# Mutating a minibinder against L-rhamnose mutarotase

The target is L-rhamnose mutarotase from Propionibacteriaceae.

Target sequence: MPRYCLRGQVRPDQVAEYRRVHTEVWPEMLAALRDAGWHDYSLYVGDDGVLVGFVSTDAGDDLDAIQRRVQGPVNDRWQRSVAALFASEGAPDQAWQVLPEVFHLD

Starting binder sequence: MKEIIARLLRVNHKFMQWVEDEALADAVEKEFKRLLYLAQNTSGSEEEDERIRKQAEKFIAETEAIIAILIAEKAAQ

Folding the sequences together gives this model.
């Protein structure tokens, strides 16, 4: 199953708020992610704001496909609702840097 | 100013969960962004900070009232 590593950056002074909003992700946003094929999706944020995400897809999918399928009114409002926590402008899910895998152990 | 910034972020986050009308979303978001910018880039004078805080508090209260209406409308469907 394809798995992707995503890197982003939260403003260091907003890390606490970033953590808080992710303790109560909207039920409709969770449903949108699941329906779009986001599997084993985990986000990690350090105190310096470095953000790392991991997500798996079904064998016939890739990151582009699941990013396309999650688009819609719910995701648009979610991205707008958290955008100010990031230094970059625009929707945070459009600012991910995809990191290549360099090692894997079964 | 950290406290008012946190309150602005929270009210906008909750508002975006409940709003469906794009024109309303855009209007509230525009004012949110304006106030957030002022709060994050204040000169630091007591007079300016208090003026910004007062505007932000009014916006927060108005937006909370809008959220309450939106929640009630959804529950009636």
């Amino acid at each position: 199953m394809p798995r992707y590593c995503l890197r982003g950056q939260v403003r260091p002074d907003q890390v606490a708020e970033y953590r808080r909003v992710h303790t109560e992700v909207w039920p409709e946003m969770l449903a949108a992610l699941r329906d779009a094929g986001w599997h084993d999706y985990s986000l990690y944020v350090g105190d310096d704001g470095v953000l790392v995400g991991f997500v798996s897809t079904d064998a016939g999918d890739d990151l582009d496909a699941i990013q396309r399928r999650v688009q819609g009114p719910v995701n648009d409002r979610w991205q707008r609702s958290v955008a100010a926590l990031f230094a970059s402008e625009g929707a945070p899910d459009q600012a991910w840097q995809v990191l290549p895998e360099v090692f894997h152990l079964d | 100013m950290k406290e008012i910034i946190a309150r602005l972020l929270r009210v906008n986050h909750k508002f975006m969960q409940w709003v469906e009308d794009e024109a309303l979303a855009d209007a509230v978001e525009k004012e949110f962004k304006r106030l957030l910018y002022l709060a994050q880039n204040t000169s630091g004078s007591e007079e300016e900070d208090e003026r910004i805080r007062k505007q932000a508090e009014k916006f927060i209260a108005e937006t909370e009232a809008i959220i309450a209406i939106l929640i009630a409308e959804k529950a009636a469907q």

Every structure and every verdict on binding here comes from computational prediction, and none from measurement.

## Around the target's Arg80 and Trp26

The first variant changes binder isoleucine 5 to methionine and glutamate 29 to lysine, and predicted binding is far weaker than for its parent, the starting design. Ile5 only grazes target Gln14, whereas Glu29 forms a salt bridge with target Arg80. A lysine facing that arginine would plausibly be repelled, but the variant cannot be placed reliably on the target, and either mutation could contribute.

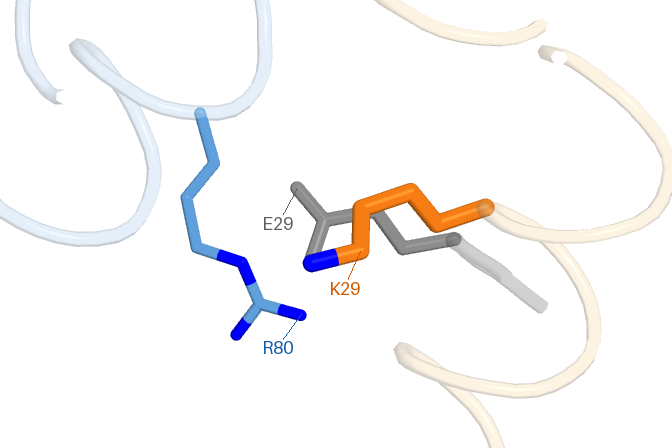
Glutamate 29 to lysine beside target Arg80, with the old side chain gray, the new one orange and the target blue. The close-ups each come from a single predicted structure, whose polar contacts are dashed; the description keeps to bonds found in a majority of the models.

Changing binder arginine 10 to glutamate and histidine 13 to tryptophan is expected to reduce affinity sharply. Position 10 gives up its salt bridge with target Glu17. In the parent, His13 nestles among target Val21, Trp26, Trp78 and Ser81, hydrogen bonding to Trp26 and Ser81. The tryptophan lies against target Arg80, Gly90 and Ala91 instead, so its bulk, the charge reversal or both seem to displace the binder.

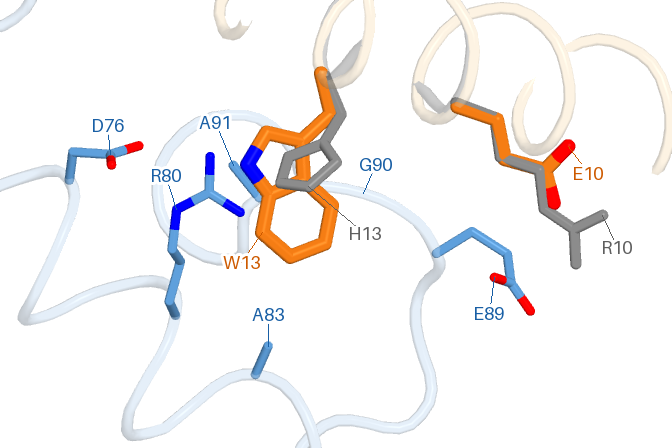
Histidine 13 to tryptophan and arginine 10 to glutamate, with the parent overlaid on the new pose near target Arg80, Gly90 and Ala91.

With binder methionine 16 changed to aspartate, the variant ranks far lower. The aspartate hydrogen bonds to the backbone of target Ser81 but no longer reaches target Trp26, and binder Glu22 loses its salt bridge with target Arg80. Partly burying a charge probably costs more than the new bond repays.

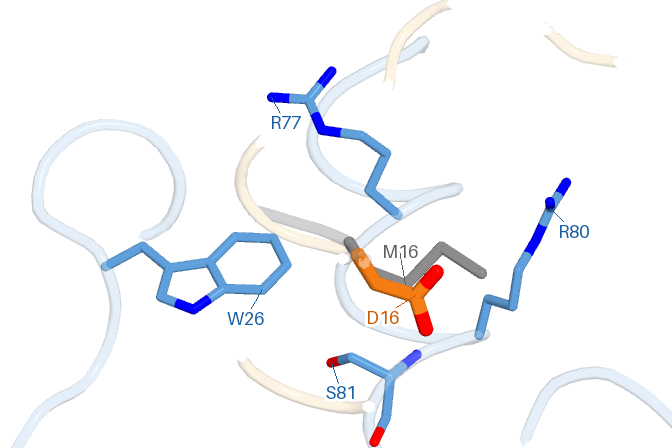
Methionine 16 to aspartate among target Trp26, Arg77, Arg80 and Ser81.

Mutating binder glutamine 17 to histidine is expected to enhance affinity, and this variant becomes the parent. Both residues rest on target Trp26, but histidine adds a hydrogen bond to target Glu28. The gain likely comes from a ring that can serve an aromatic neighbor and an acidic one at once.

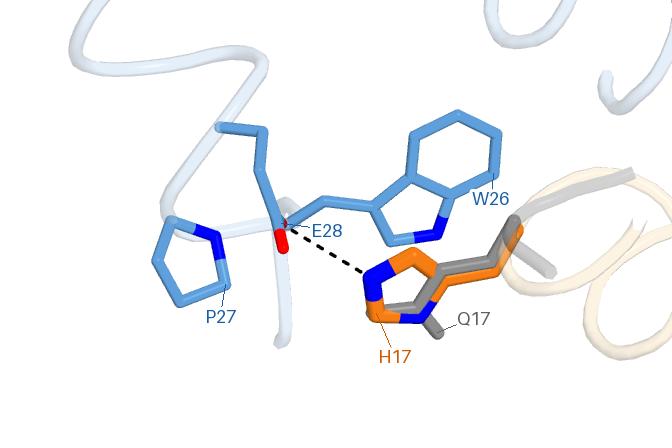
Glutamine 17 to histidine beside target Trp26, Pro27 and Glu28.

Next come binder isoleucine 5 to valine and valine 19 to methionine, and predicted binding is much weaker. Position 5 still just brushes target Gln14. In the binder's loop, Val19 has both packing and a backbone hydrogen bond with target Arg77, which methionine hardly reaches. Binder Met16 also leaves target Trp26, so the longer side chain may unsettle the local fit.

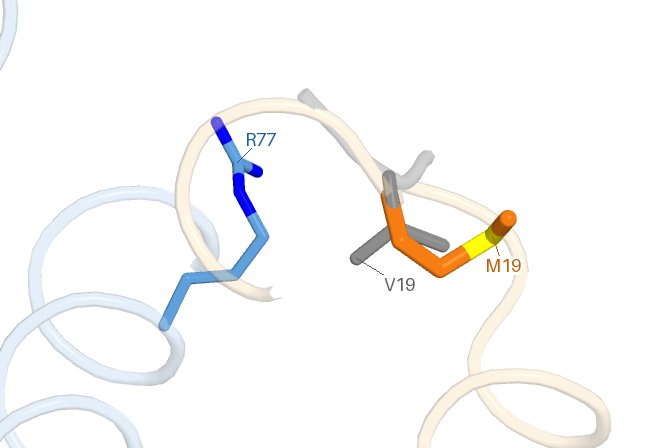
Valine 19 to methionine near target Arg77.

## The target's Ser81 patch and its charged flanks

A variant carrying binder methionine 16 to phenylalanine and glutamine 40 to arginine ranks higher, and both mutations are kept. Phe16 covers the same target residues as methionine (Trp26, Arg77, Arg80 and Ser81) and makes a backbone hydrogen bond with Arg77. Where Gln40 scarcely meets the target, Arg40 lies against target Arg11, despite their like charges, and hydrogen bonds to the backbone of target Ala84. Binder Leu9 also gains contact with Ala84. Either mutation could explain the improvement.

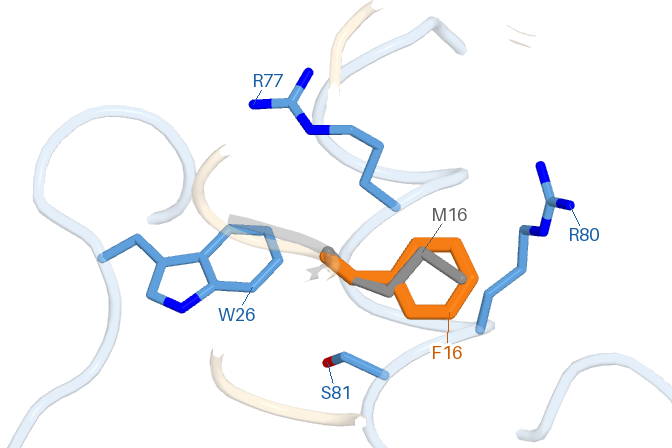
Methionine 16 to phenylalanine among target Trp26, Arg77, Arg80 and Ser81.

In the binder's second helix, glutamate 22 to serine plus aspartate 26 to histidine weakens predicted binding. Both acids form salt bridges with target Arg80, and neither replacement holds it. Binder Asp21 picks up a bridge to that arginine, apparently too little compensation, while binder Phe16 slips off target Trp26.

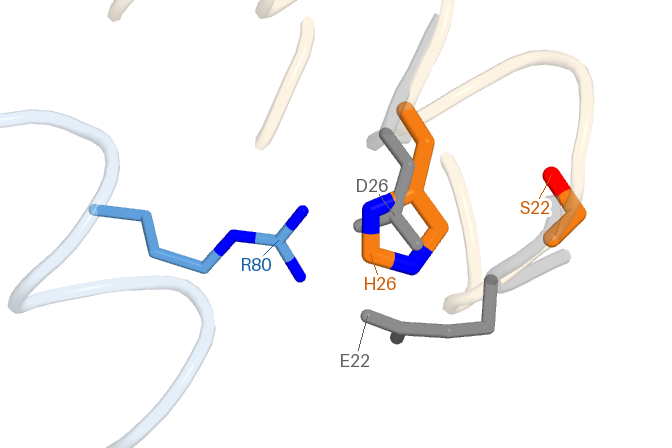
Glutamate 22 to serine and aspartate 26 to histidine near target Arg80.

Pairing binder isoleucine 5 to leucine with phenylalanine 16 to valine is expected to reduce affinity greatly. Leu5 makes no lasting contact. Val16 still meets target Arg77, Arg80 and Ser81 but falls short of Trp26, to which binder His17 now hydrogen bonds. A small, beta-branched residue probably fills this space poorly, and it is also less suited to a helix.

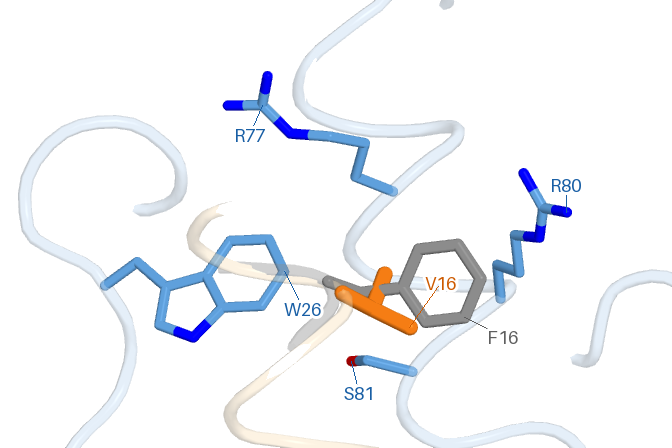
Phenylalanine 16 to valine with target Trp26, Arg77, Arg80 and Ser81.

Changing binder asparagine 12 to leucine leaves predicted binding about the same, so the parent stays. Asparagine only skims target Arg80 and Ser81, and leucine skims Arg80 alone. There seems to be little here for a hydrophobic side chain to bury itself against.

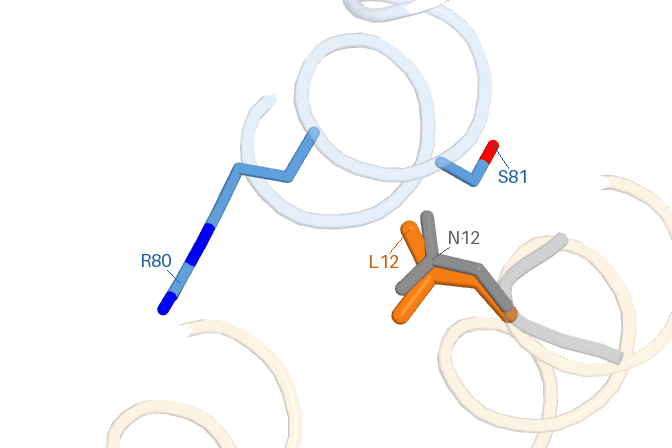
Asparagine 12 to leucine near target Arg80 and Ser81.

The variant with binder glutamate 22 to tyrosine and arginine 40 to tyrosine ranks lower. Tyr22 trades the salt bridge with target Arg80 for glancing contact with target Pro73 and Asp76. Tyr40 hydrogen bonds to target Gln14 but lets go of target Arg11 and Ala84, and binder Phe16 loses target Trp26. The new contacts appear to be worth less than the old.

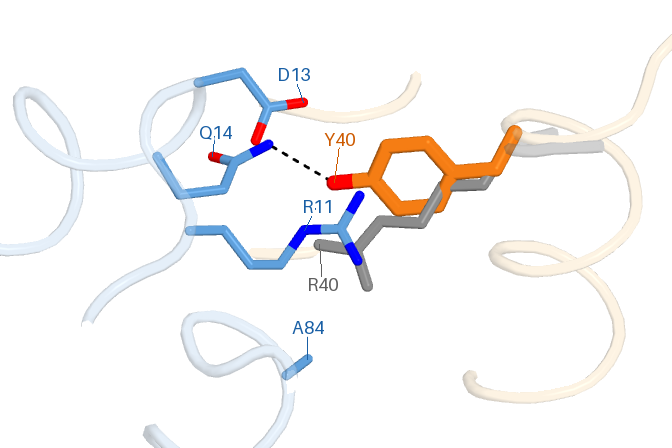
Arginine 40 to tyrosine among target Arg11, Asp13, Gln14 and Ala84.

## Beside the target's Glu28 and Ala84

Binder histidine 17 to lysine ranks level with the parent and is not adopted. Lysine stays against target Trp26 and loses the hydrogen bond to target Glu28, while a backbone hydrogen bond with target Arg77 appears. These changes may offset each other, and the histidine ring is evidently not the only option here.

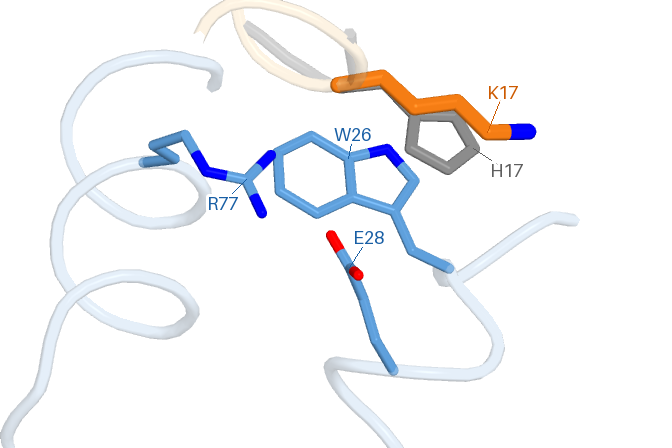
Histidine 17 to lysine with target Trp26, Glu28 and Arg77.

Predicted binding is weaker when binder phenylalanine 32 is changed to valine. The ring reaches from the second helix to target Ala84, whereas valine finds no stable partner. Binder Leu9 gains target Gln14, but binder Phe16 loses its packing against target Trp26 and Arg77, suggesting that bulk at position 32 helps seat the wider interface.

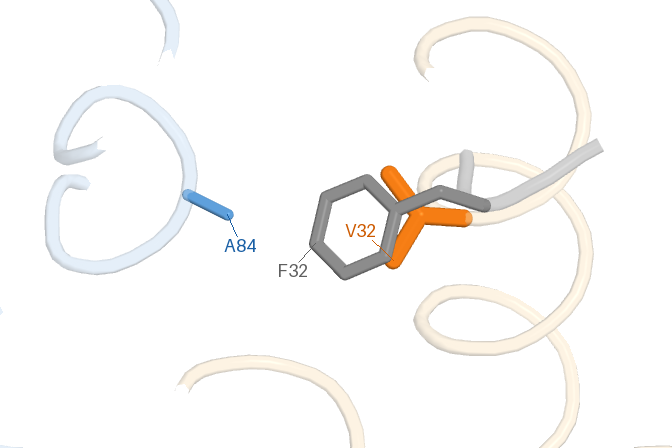
Phenylalanine 32 to valine near target Ala84.

Combining binder valine 19 to threonine with arginine 40 to tyrosine gives a variant that ranks far lower. Thr19 makes a backbone hydrogen bond with target Arg77, which valine only brushes in this parent. Tyr40 contacts target Arg11 and Gln14 but lacks the bond to the backbone of target Ala84, and binder Leu9 loses Ala84 too. Those losses may matter, though the contacts do not explain so large a drop.

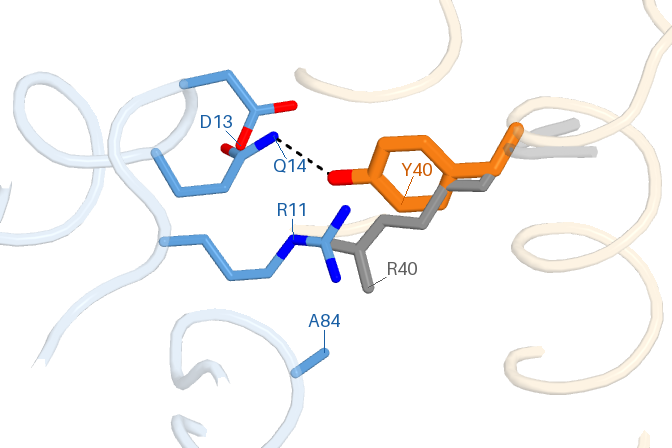
Arginine 40 to tyrosine with target Arg11, Asp13, Gln14 and Ala84.

Together, binder histidine 17 to glutamine and arginine 40 to glutamate are expected to reduce affinity. Gln17 undoes an earlier gain, losing the hydrogen bond to target Glu28. Glu40 forms a salt bridge with target Arg11, yet both it and binder Leu9 lack contact with target Ala84. Complementary charge apparently cannot make up for the combined losses.

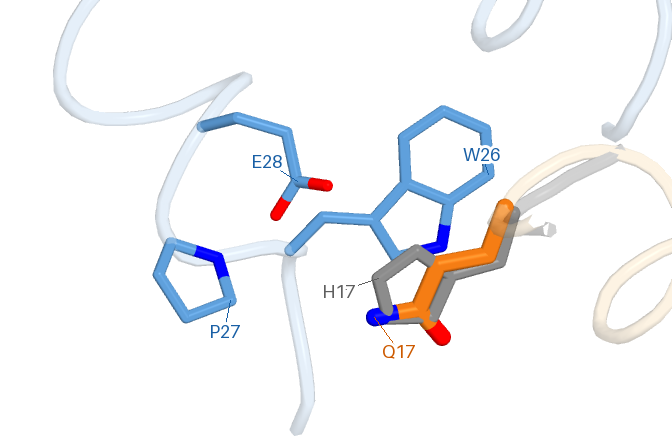
Histidine 17 to glutamine beside target Trp26, Pro27 and Glu28.

## Along the binder's first helix

With binder alanine 6 changed to leucine and alanine 27 to lysine, predicted binding is stronger, and both pass into the new parent. Leu6 reaches target Glu17, which alanine does not. Binder Leu9 and Arg10 gain packing against target Gln14 and Glu17 respectively, although binder Phe16 leaves target Trp26. Position 27 has no consistent target contact before or after, so leucine is the likelier cause, but neither mutation is tested alone.

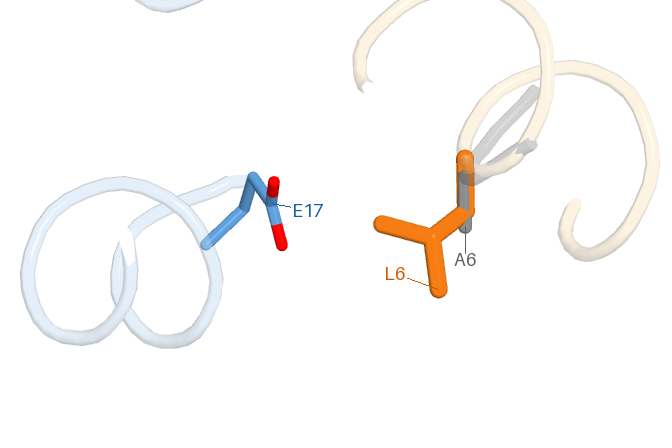
Alanine 6 to leucine beside target Glu17.

Returning binder phenylalanine 16 to methionine has little effect on expected affinity, and the parent keeps phenylalanine. Methionine regains target Trp26, while binder Leu9 loses target Gln14 and binder His17 its backbone bond with target Arg77. Either large hydrophobic residue seems to serve, which hints that Arg40 supplied the gain when it arrived alongside Phe16.

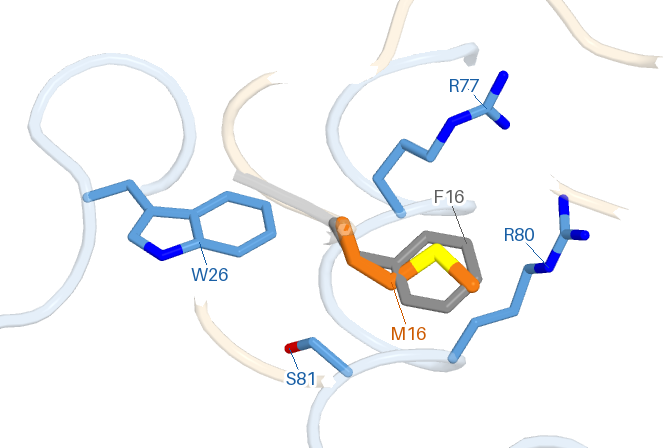
Phenylalanine 16 to methionine among target Trp26, Arg77, Arg80 and Ser81.

Binder histidine 13 to asparagine ranks lower. Asparagine preserves the hydrogen bond to target Ser81 but none of the ring's packing against target Val21, Trp26, Trp78 and Ser81, and binder Leu9 loses target Gln14. This pocket appears to need filling as well as a polar partner.

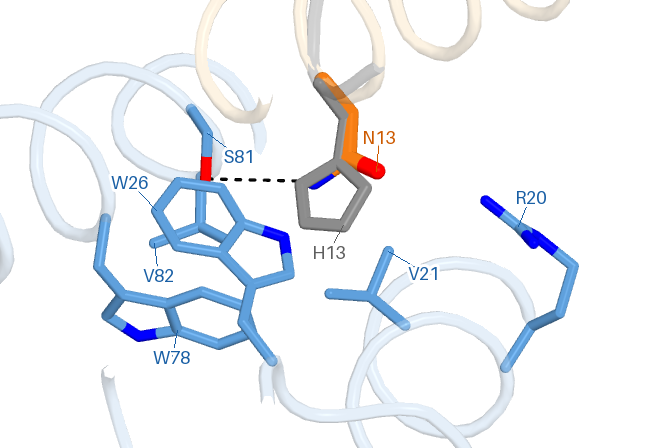
Histidine 13 to asparagine among target Val21, Trp26, Trp78 and Ser81.

Changing binder leucine 9 to phenylalanine and arginine 40 to glutamine makes predicted binding far weaker. Phe9 retains target Ala84 and Leu85 but loses Gln14. Gln40 hardly meets target Arg11 and lacks the bond to Ala84, while binder Arg10 gains packing against target Arg20. Losing Arg40 probably hurts, and the ring at position 9 may add to the cost.

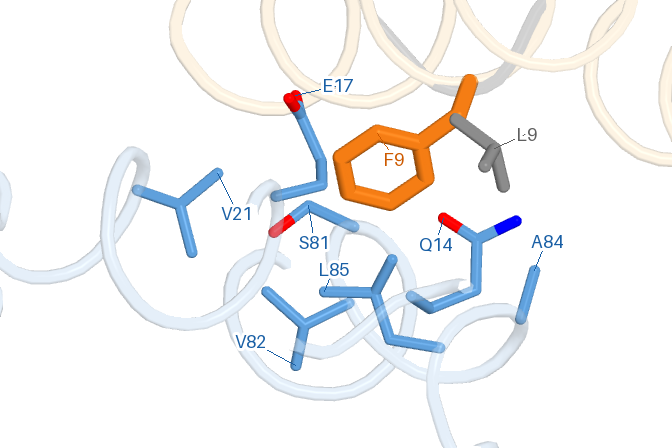
Leucine 9 to phenylalanine among target Gln14, Ala84, Leu85 and their neighbors.

## The whole interface

The best design carries five binder mutations: alanine 6 to leucine, methionine 16 to phenylalanine, glutamine 17 to histidine, alanine 27 to lysine and glutamine 40 to arginine. Its interface is modelled with confidence, and its predicted binding is far stronger than the starting design's.

Final binder sequence: MKEIILRLLRVNHKFFHWVEDEALADKVEKEFKRLLYLARNTSGSEEEDERIRKQAEKFIAETEAIIAILIAEKAAQ

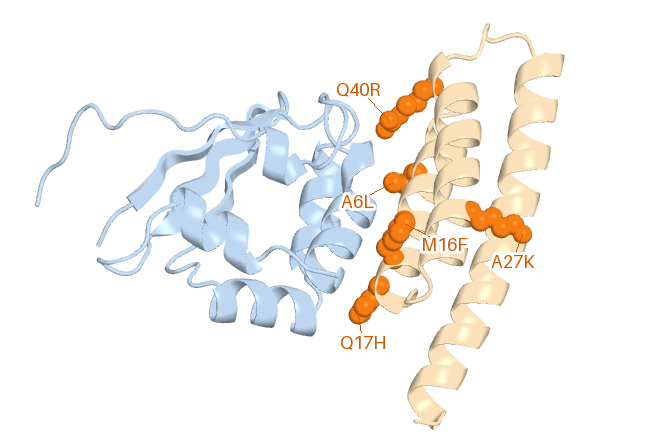
The final complex, with the target pale blue, the binder pale orange and the side chains that differ from the start as orange spheres.

The predictions favor a binder whose first helix provides most of the packing. Histidine at position 13 suits the pocket of target Val21, Trp26, Trp78 and Ser81. Position 16 wants a large hydrophobic residue, either phenylalanine or methionine, and position 17 takes histidine or lysine against target Trp26. Leucines at 6 and 9 extend the contact to target Glu17, Gln14, Ala84 and Leu85, though their support comes from paired mutations.

On the second helix, the predictions favor acids at 22, 26 and 29 around target Arg80, phenylalanine at 32 against target Ala84, and arginine at 40 reaching that alanine's backbone, even with target Arg11 close by. Of these positions, only 32 is tested alone.

The clearest things to avoid are aspartate at binder position 16, asparagine at 13 and valine at 32. Paired mutations also argue against reversing the charges at 10 and 29, putting tryptophan at 13 or valine at 16, and replacing the binder's Val19 or Arg40.